Mutations in a minibinder against an HTH marR-type domain-containing protein

The target was an HTH marR-type domain-containing protein from Micrococcaceae.

Target sequence: MTSSPPDAKLADDLLDAIYPLFGMLNKVRSISAGKLGILSLAEEQGKITAAAMKDKLGVSQQAISLAAKELVEMELLVRTKDPGDLRRTWFALTDSGAQKLHAERQLARAVLADVINKNLAPKQQESIRHAIDALTHISRGGHESN

Starting binder sequence: MRAAIRSVKSSLSEEDAEKILEALFNDEPTEPFEKLSKKEARRVRRLFDMYQFLQPFVSTDEAESIASLFA

A model of the two together, with the target as the first chain:
Amino acid sequence: MTSSPPDAKLADDLLDAIYPLFGMLNKVRSISAGKLGILSLAEEQGKITAAAMKDKLGVSQQAISLAAKELVEMELLVRTKDPGDLRRTWFALTDSGAQKLHAERQLARAVLADVINKNLAPKQQESIRHAIDALTHISRGGHESN
Amino acid sequence: MRAAIRSVKSSLSEEDAEKILEALFNDEPTEPFEKLSKKEARRVRRLFDMYQFLQPFVSTDEAESIASLFA
Repeated sequence: MTSSPPDAKLADDLLDAIYPLFGMLNKVRSISAGKLGILSLAEEQGKITAAAMKDKLGVSQQAISLAAKELVEMELLVRTKDPGDLRRTWFALTDSGAQKLHAERQLARAVLADVINKNLAPKQQESIRHAIDALTHISRGGHESN
Repeated sequence: MRAAIRSVKSSLSEEDAEKILEALFNDEPTEPFEKLSKKEARRVRRLFDMYQFLQPFVSTDEAESIASLFA
């Protein structure tokens, strides 16, 4: 009857192929996942407290405090006291922190480009271009006149 | 992310899920992963890798939501 659930298998195969790429690209970062996550969050928010970092990132206060302190020591974050509440500290990206975050994004892109150019034959690269078209169609709601 | 980890292994306490997430946050595979089977650990690492990769390209909340869909 059901020869197979081909829709489910394709989705599973796609995810199984993509997940290792996330892992590969993450390994090229030059700082811990936590530090990169804090920099990303600080960029989103403009400035942020350690309490908000804890709420958003889901780890202990100790882990947040240590990572933020190290980022300040690396001059990637700056801390200031809240003038209305001296126990509250705000963190924001420095220029170096913003540059570091940008560089990490570019490194991931460059590694992916290098792997594609070195490890895929031209036919495989063409197949990726066709897959990109299909993925773009899916993400637009893929439902234009389907 | 703690909820996504607990959906992989529902018997984990909130404290255990936090410790696992913290190990990932610190890039330090540690004792908390010993509570996971090989399959469970692989699923957790894959979910975190997706979340962590997406975070600098979308909002933190969006990265969490996307990763949670695949938990």

All structures and binding outcomes here are computer predictions, not measurements.

The first variant changed T to V at position 60, in the binder's fourth helix. T60 had rested against target L41 and hydrogen bonded to target E44 through both backbone and side chain. The mutation was computed to be unfavorable, and the starting design remained the parent. Valine kept the L41 contact and the backbone bond but had no hydroxyl to offer E44, and binder Q55 lost hold of target G37 and S40. These losses may have contributed.

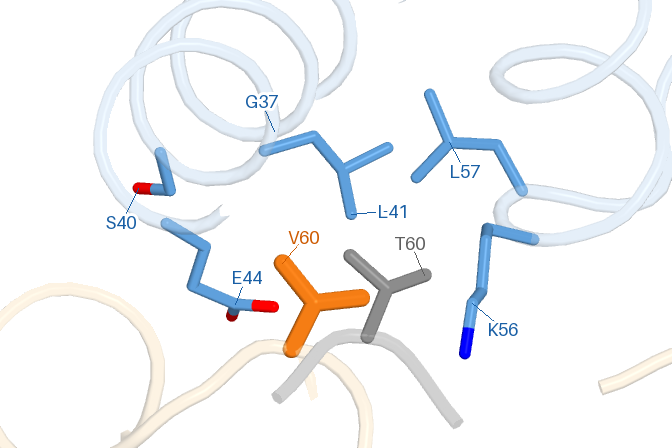
T to V at binder position 60 near target L41, E44 and K56, with the old side chain gray, the new one orange and target residues blue. In every panel, a dashed line is a polar contact in that particular model; the text follows the consensus of the predictions, so the two can differ.

Near the binder's C terminus, F70 lay against target L15 and was mutated to L. The calculation showed no clear preference, and the parent was kept. Leucine left L15 and only grazed target Y19, suggesting that the original contact contributed little.

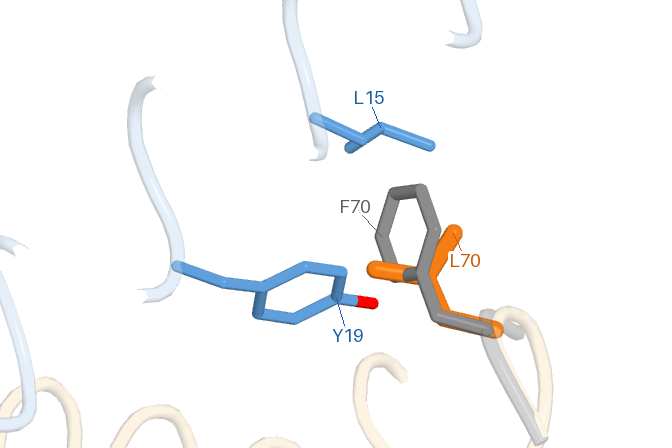
F to L at position 70, with target L15 and Y19.

Next came Y to V at position 51, in the third helix, where tyrosine had only brushed target K56 and L57. This was disfavored by the calculation. Valine made no lasting target contact, binder Q52 lost its hydrogen bond to target N26, and binder Q55 came away from target G37. The large ring may have helped position these neighbors.

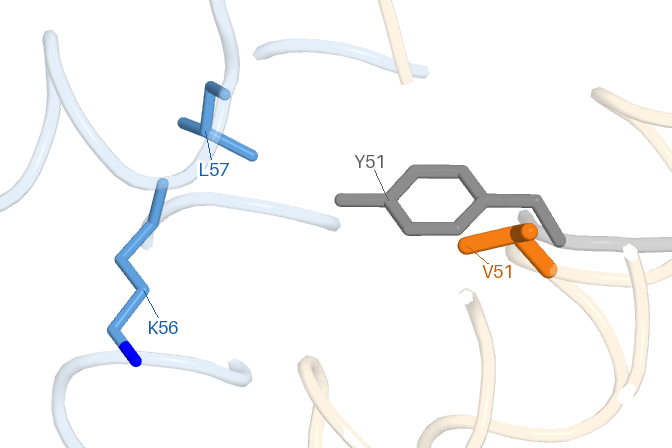
Y to V at position 51, with target K56 and L57.

One variant combined E to R at position 18 with P to L at position 56. In the second helix, E18 had touched target loop residues V59 and S60; in the third, the backbone of P56 had hydrogen bonded to target R105. The pair was computed to be strongly favorable and became the parent. R18 kept the same partners, while L56 retained the backbone bond and reached target L36. Binder E22 also settled against target S60, and binder Q55 gained a backbone bond to target S40. Added hydrophobic packing and relief from proline's helical strain are plausible reasons, but neither mutation was tested alone.

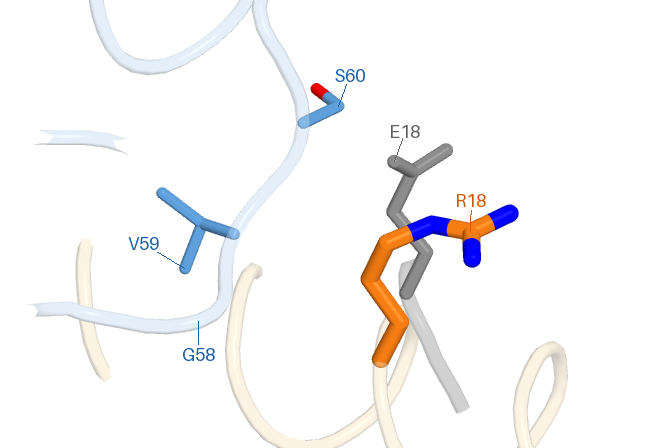
E to R at position 18, with target G58, V59 and S60.

R to H at position 43 was paired with L to T at position 69. Neither original residue, in the third and fourth helices respectively, had a stable target contact. The computed effect was neutral, so the parent stood. Both replacements also stayed clear of the target.

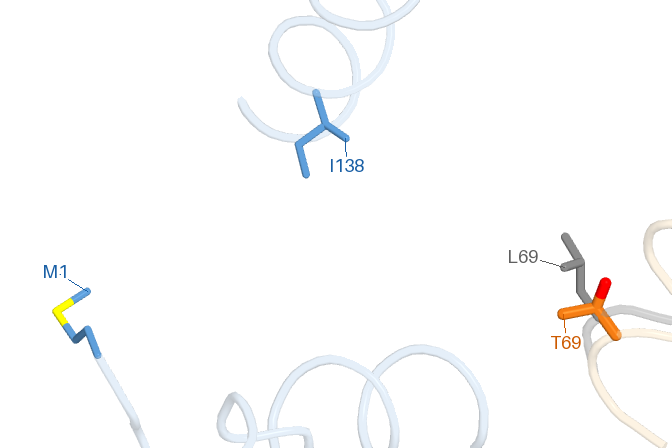
L to T at position 69, with target M1 and I138.

In the third helix, binder R46 formed a salt bridge with target D16 and leaned on target Y19. Mutating R to N at this position was neither favored nor disfavored. Asparagine kept the Y19 contact without the salt bridge, so that charge pair appeared dispensable.

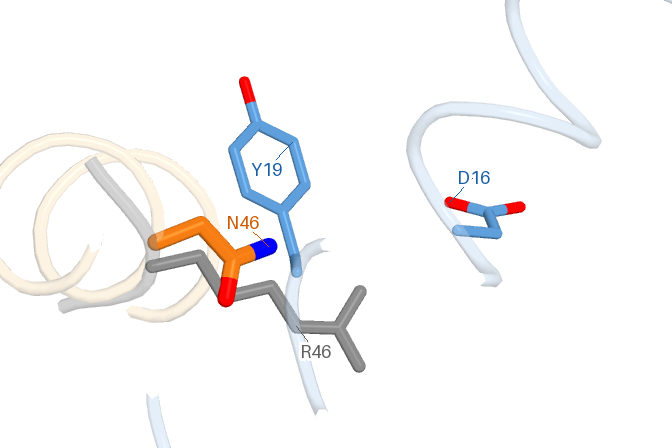
R to N at position 46, with target D16 and Y19.

The next mutation was F to I at position 25, in the second helix. F25 had nestled among target G34, V59, A63, I64 and A67, with a hydrogen bond between its backbone and that of G34. The calculation disfavored the change. Isoleucine held only the G34 interactions, and nearby binder D27 lost its contacts with target S32 and A33. The shorter, branched side chain probably could not fill the hydrophobic patch that the ring had covered.

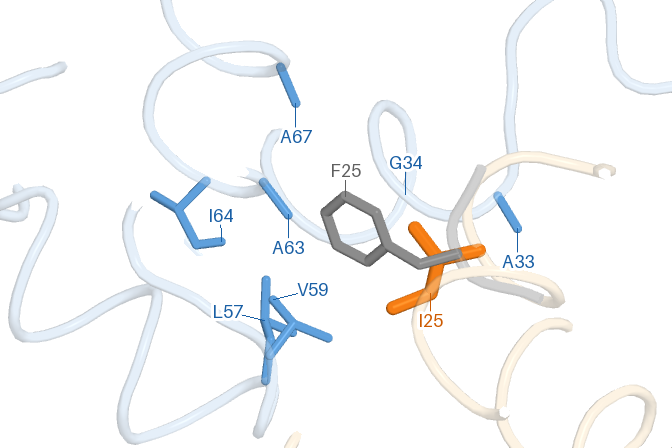
F to I at position 25, with target G34, V59, A63, I64 and A67.

Binder F57, in the third helix, lay against target R105 and R109 and was changed to W. Predicted binding was essentially unchanged, and the mutation was not kept. Tryptophan met the same arginines, whose long, flat-tipped side chains can accommodate either ring. Binder Q55 lost contacts with target G37 and S40 without an evident net cost.

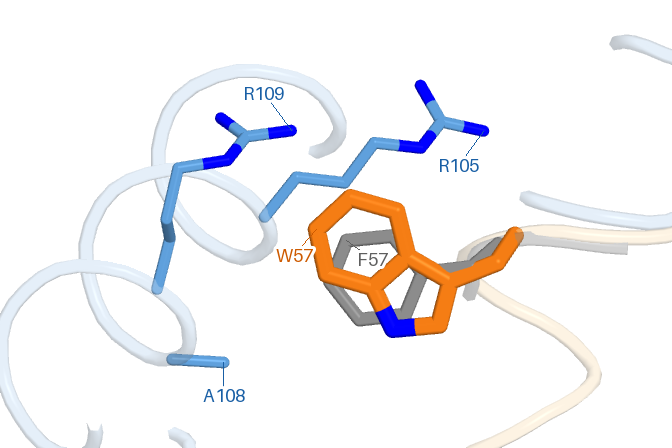
F to W at position 57, with target R105, A108 and R109.

L to W at position 69 put a bulky ring where leucine had made no persistent target contact. The calculation was indifferent. Tryptophan found no partner either, consistent with a position outside the interface.

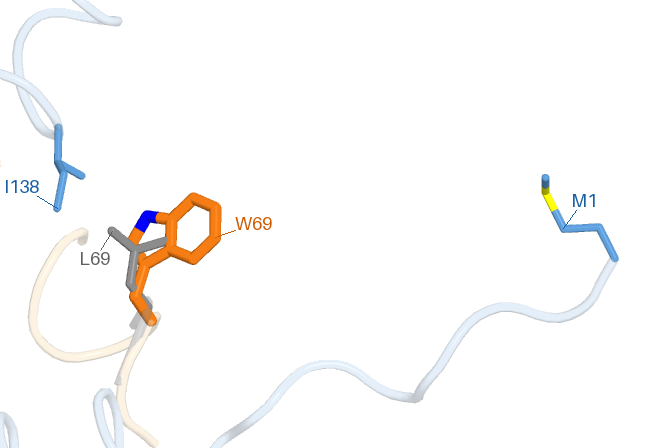
L to W at position 69, with target M1 and I138.

L to V at position 56 was then tried with T to R at position 60. L56 had touched target L36 and bonded through its backbone to target R105, while T60 had bonded to target E44. This variant was computed to be strongly unfavorable. V56 kept both interactions, but R60 abandoned E44 and lay against target K56, bonding to its backbone and bringing like charges together. The salt bridge from binder D61 to that lysine disappeared. Repulsion is a likely contributor, although valine's poorer fit to a helix could share the blame.

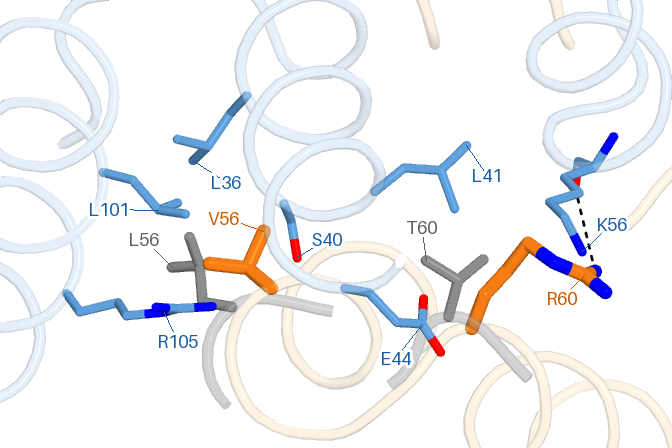
L to V at position 56 and T to R at position 60, with target L36, E44, K56 and R105.

In the loop after the second helix, D was mutated to P at position 27. D27 had formed a salt bridge with target R29, touched target S32 and hydrogen bonded to the backbone of target A33. The calculation strongly disfavored the variant. Proline made only glancing contact with S32, and new contacts from binder L47 to target Y19 and binder Q52 to R29 did not compensate. Losing the charge and stiffening the loop probably undid a polar anchor.

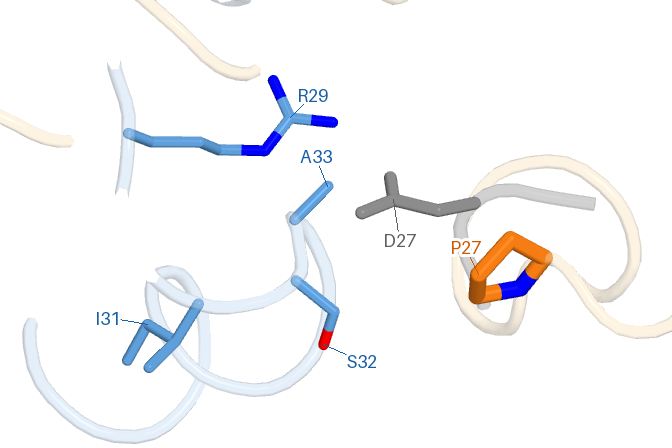
D to P at position 27, with target R29, S32 and A33.

R to K at position 46 again replaced the arginine that engaged target D16 and Y19. The result was computed to be about even with the parent. Lysine held neither partner despite its positive charge, further suggesting that little depended on this side chain.

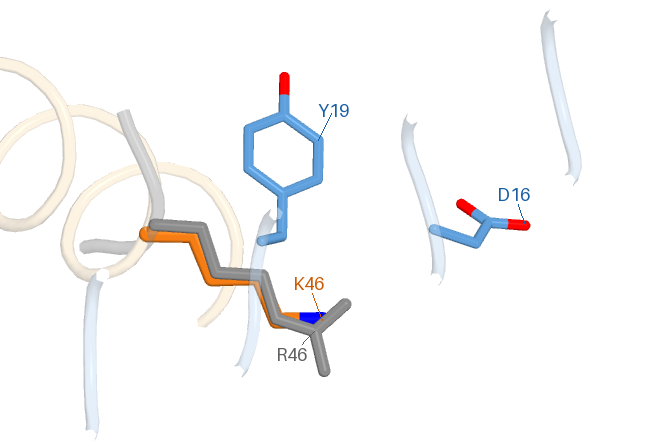
R to K at position 46, with target D16 and Y19.

F to V at position 53 shrank a third-helix residue that had rested on target F22 and L25. This was computed to be favorable, and the variant became the parent, carrying R18 and L56 forward with it. Valine kept both contacts and added target N26. Binder D49 and Q52 also packed against N26, and binder L54 reached F22, although the R46 salt bridge and the backbone bond from D49 to N26 were lost. The smaller side chain may have let the helix sit closer to the target.

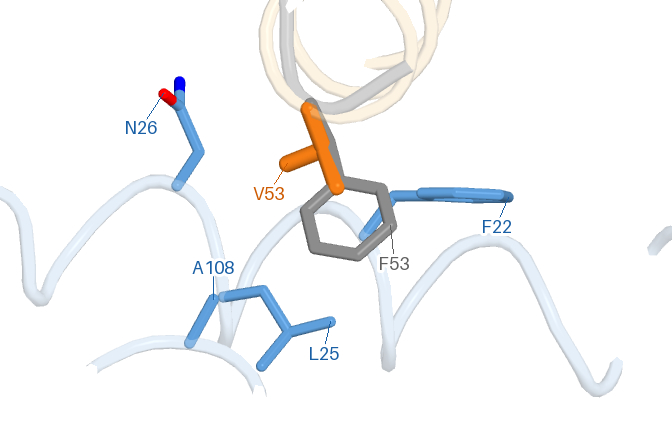
F to V at position 53, with target F22, L25 and N26.

D to A at position 49 was combined with F to L at position 70. In the third helix, D49 had touched target F22, G23 and N26 and hydrogen bonded to N26; F70 had touched target L15. Neither favored nor disfavored by the calculation, the pair was set aside. A49 retained only packing against N26, while L70 stayed on L15. The aspartate's hydrogen bond seemed unnecessary in this combination.

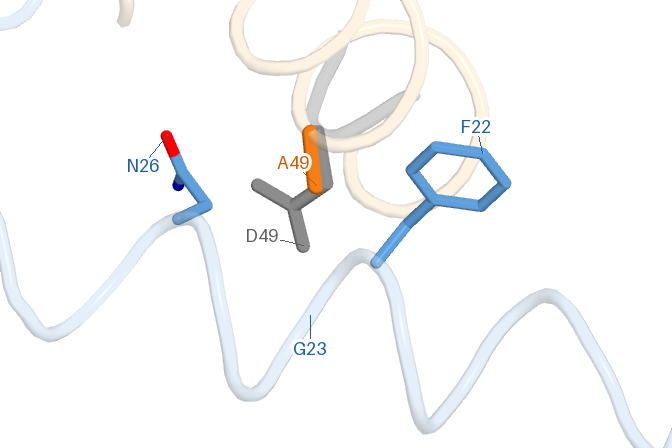
D to A at position 49, with target F22, G23 and N26.

Another variant had D to S at position 49 and L to F at position 56. These replaced the aspartate on target F22, G23 and N26 and the leucine on target L36 and R105. Together they were computed to be unfavorable. S49 still bonded to N26, and F56 added contacts with target L101 and E104, but binder Q55 lost its hydrogen bonds to target G37 and S40. The larger ring may have displaced that end of the helix, though its effect was not separated from the serine's.

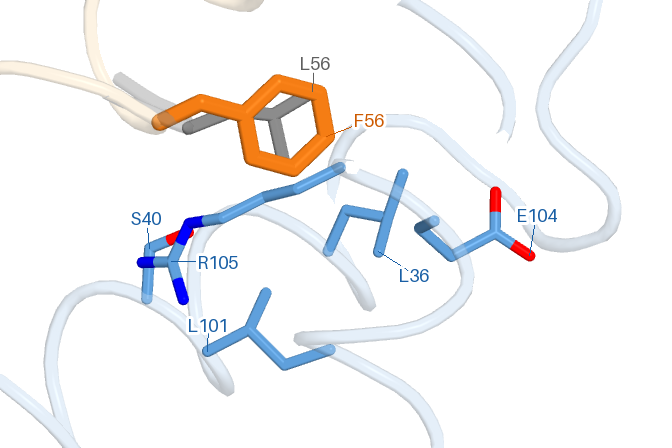
L to F at position 56, with target L36, S40, L101, E104 and R105.

K to E at position 19 reversed the charge of a second-helix residue with no regular target contact. The computed outcome hardly moved. Glutamate also stayed off the target, which probably explains the tolerance.

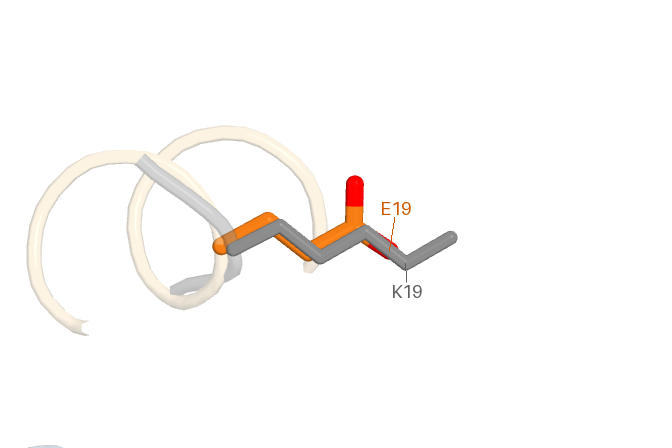
K to E at position 19, with no target residue near enough to be drawn.

R to L at position 18 was made alongside T to H at position 60. R18 had lain on target V59 and S60, and T60 had bonded to target E44. The calculation rated this variant on a par with the parent, which was retained. L18 kept only V59. H60 preserved the backbone bond to E44, touched target L41 and K56, and bonded to the K56 backbone. Neither arginine nor threonine appeared essential, although opposing effects could have cancelled.

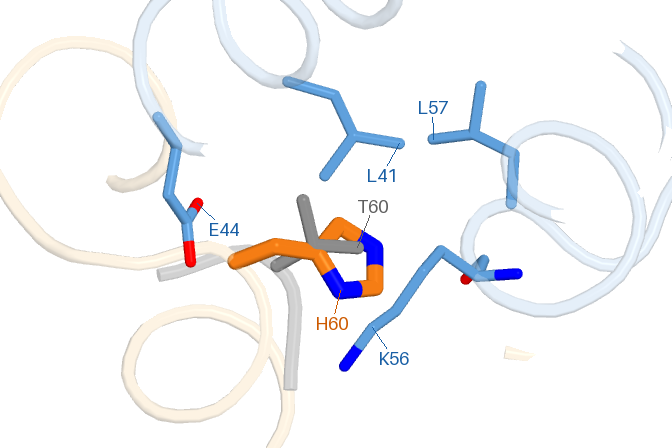
T to H at position 60, with target L41, E44, K56 and L57.

T to V at position 60 was repeated on the current parent, where threonine bonded to target E44 through backbone and side chain. This time the computed effect was neutral. Valine lost both bonds and rested on target L41, and binder Q55 again left target G37 and S40. New packing of binder L56 on target R105 may have offset this, but the contacts did not clearly explain the difference from the earlier result.

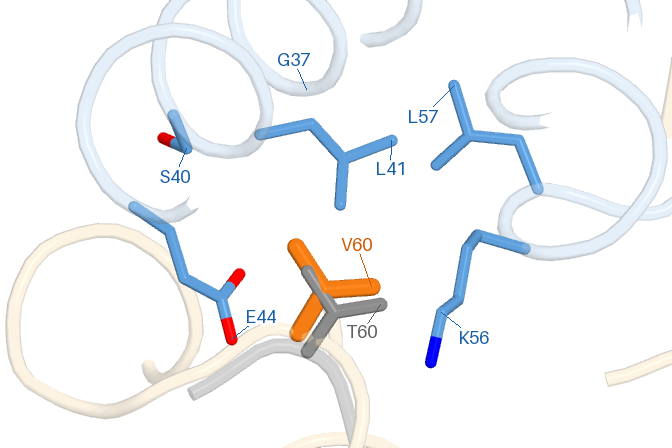
T to V at position 60, with target G37, S40, L41 and E44.

The best design overall carried E to R at position 18, F to V at position 53 and P to L at position 56. The calculation strongly favored it over the start and modelled its interface with confidence.

Final binder sequence: MRAAIRSVKSSLSEEDARKILEALFNDEPTEPFEKLSKKEARRVRRLFDMYQVLQLFVSTDEAESIASLFA

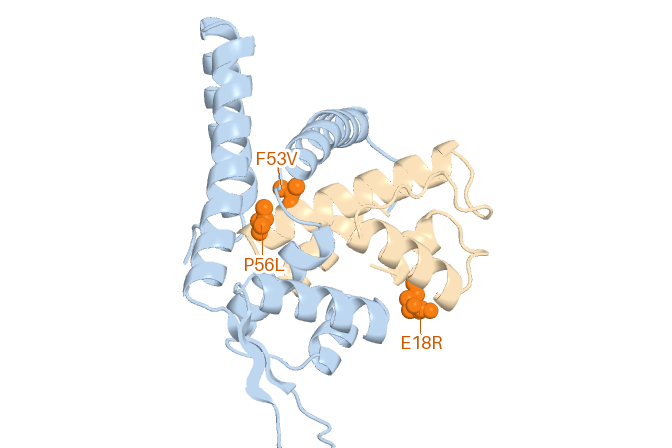
The final complex, with the target pale blue, the binder pale orange and the side chains that differ from the start as orange spheres.

For this target, the predictions favor a large aromatic residue at binder position 25, covering target V59, A63, I64 and A67, and aspartate at position 27, facing target R29. In the third helix, they favor tyrosine over valine at 51, a compact hydrophobic residue at 53 against target F22, L25 and N26, and leucine at 56 against target L36, a gain seen together with arginine at 18. Either phenylalanine or tryptophan suits position 57, beside target R105 and R109. Threonine is a reasonable choice at 60, near target E44, though its advantage depended on the parent. Binder positions 19, 43, 46, 69 and 70 tolerated the substitutions tried.

The predictions argue against proline at binder position 27 and isoleucine at 25. They also suggest avoiding arginine at 60, close to target K56, and valine or phenylalanine at 56, although each of these was disfavored only as part of a pair.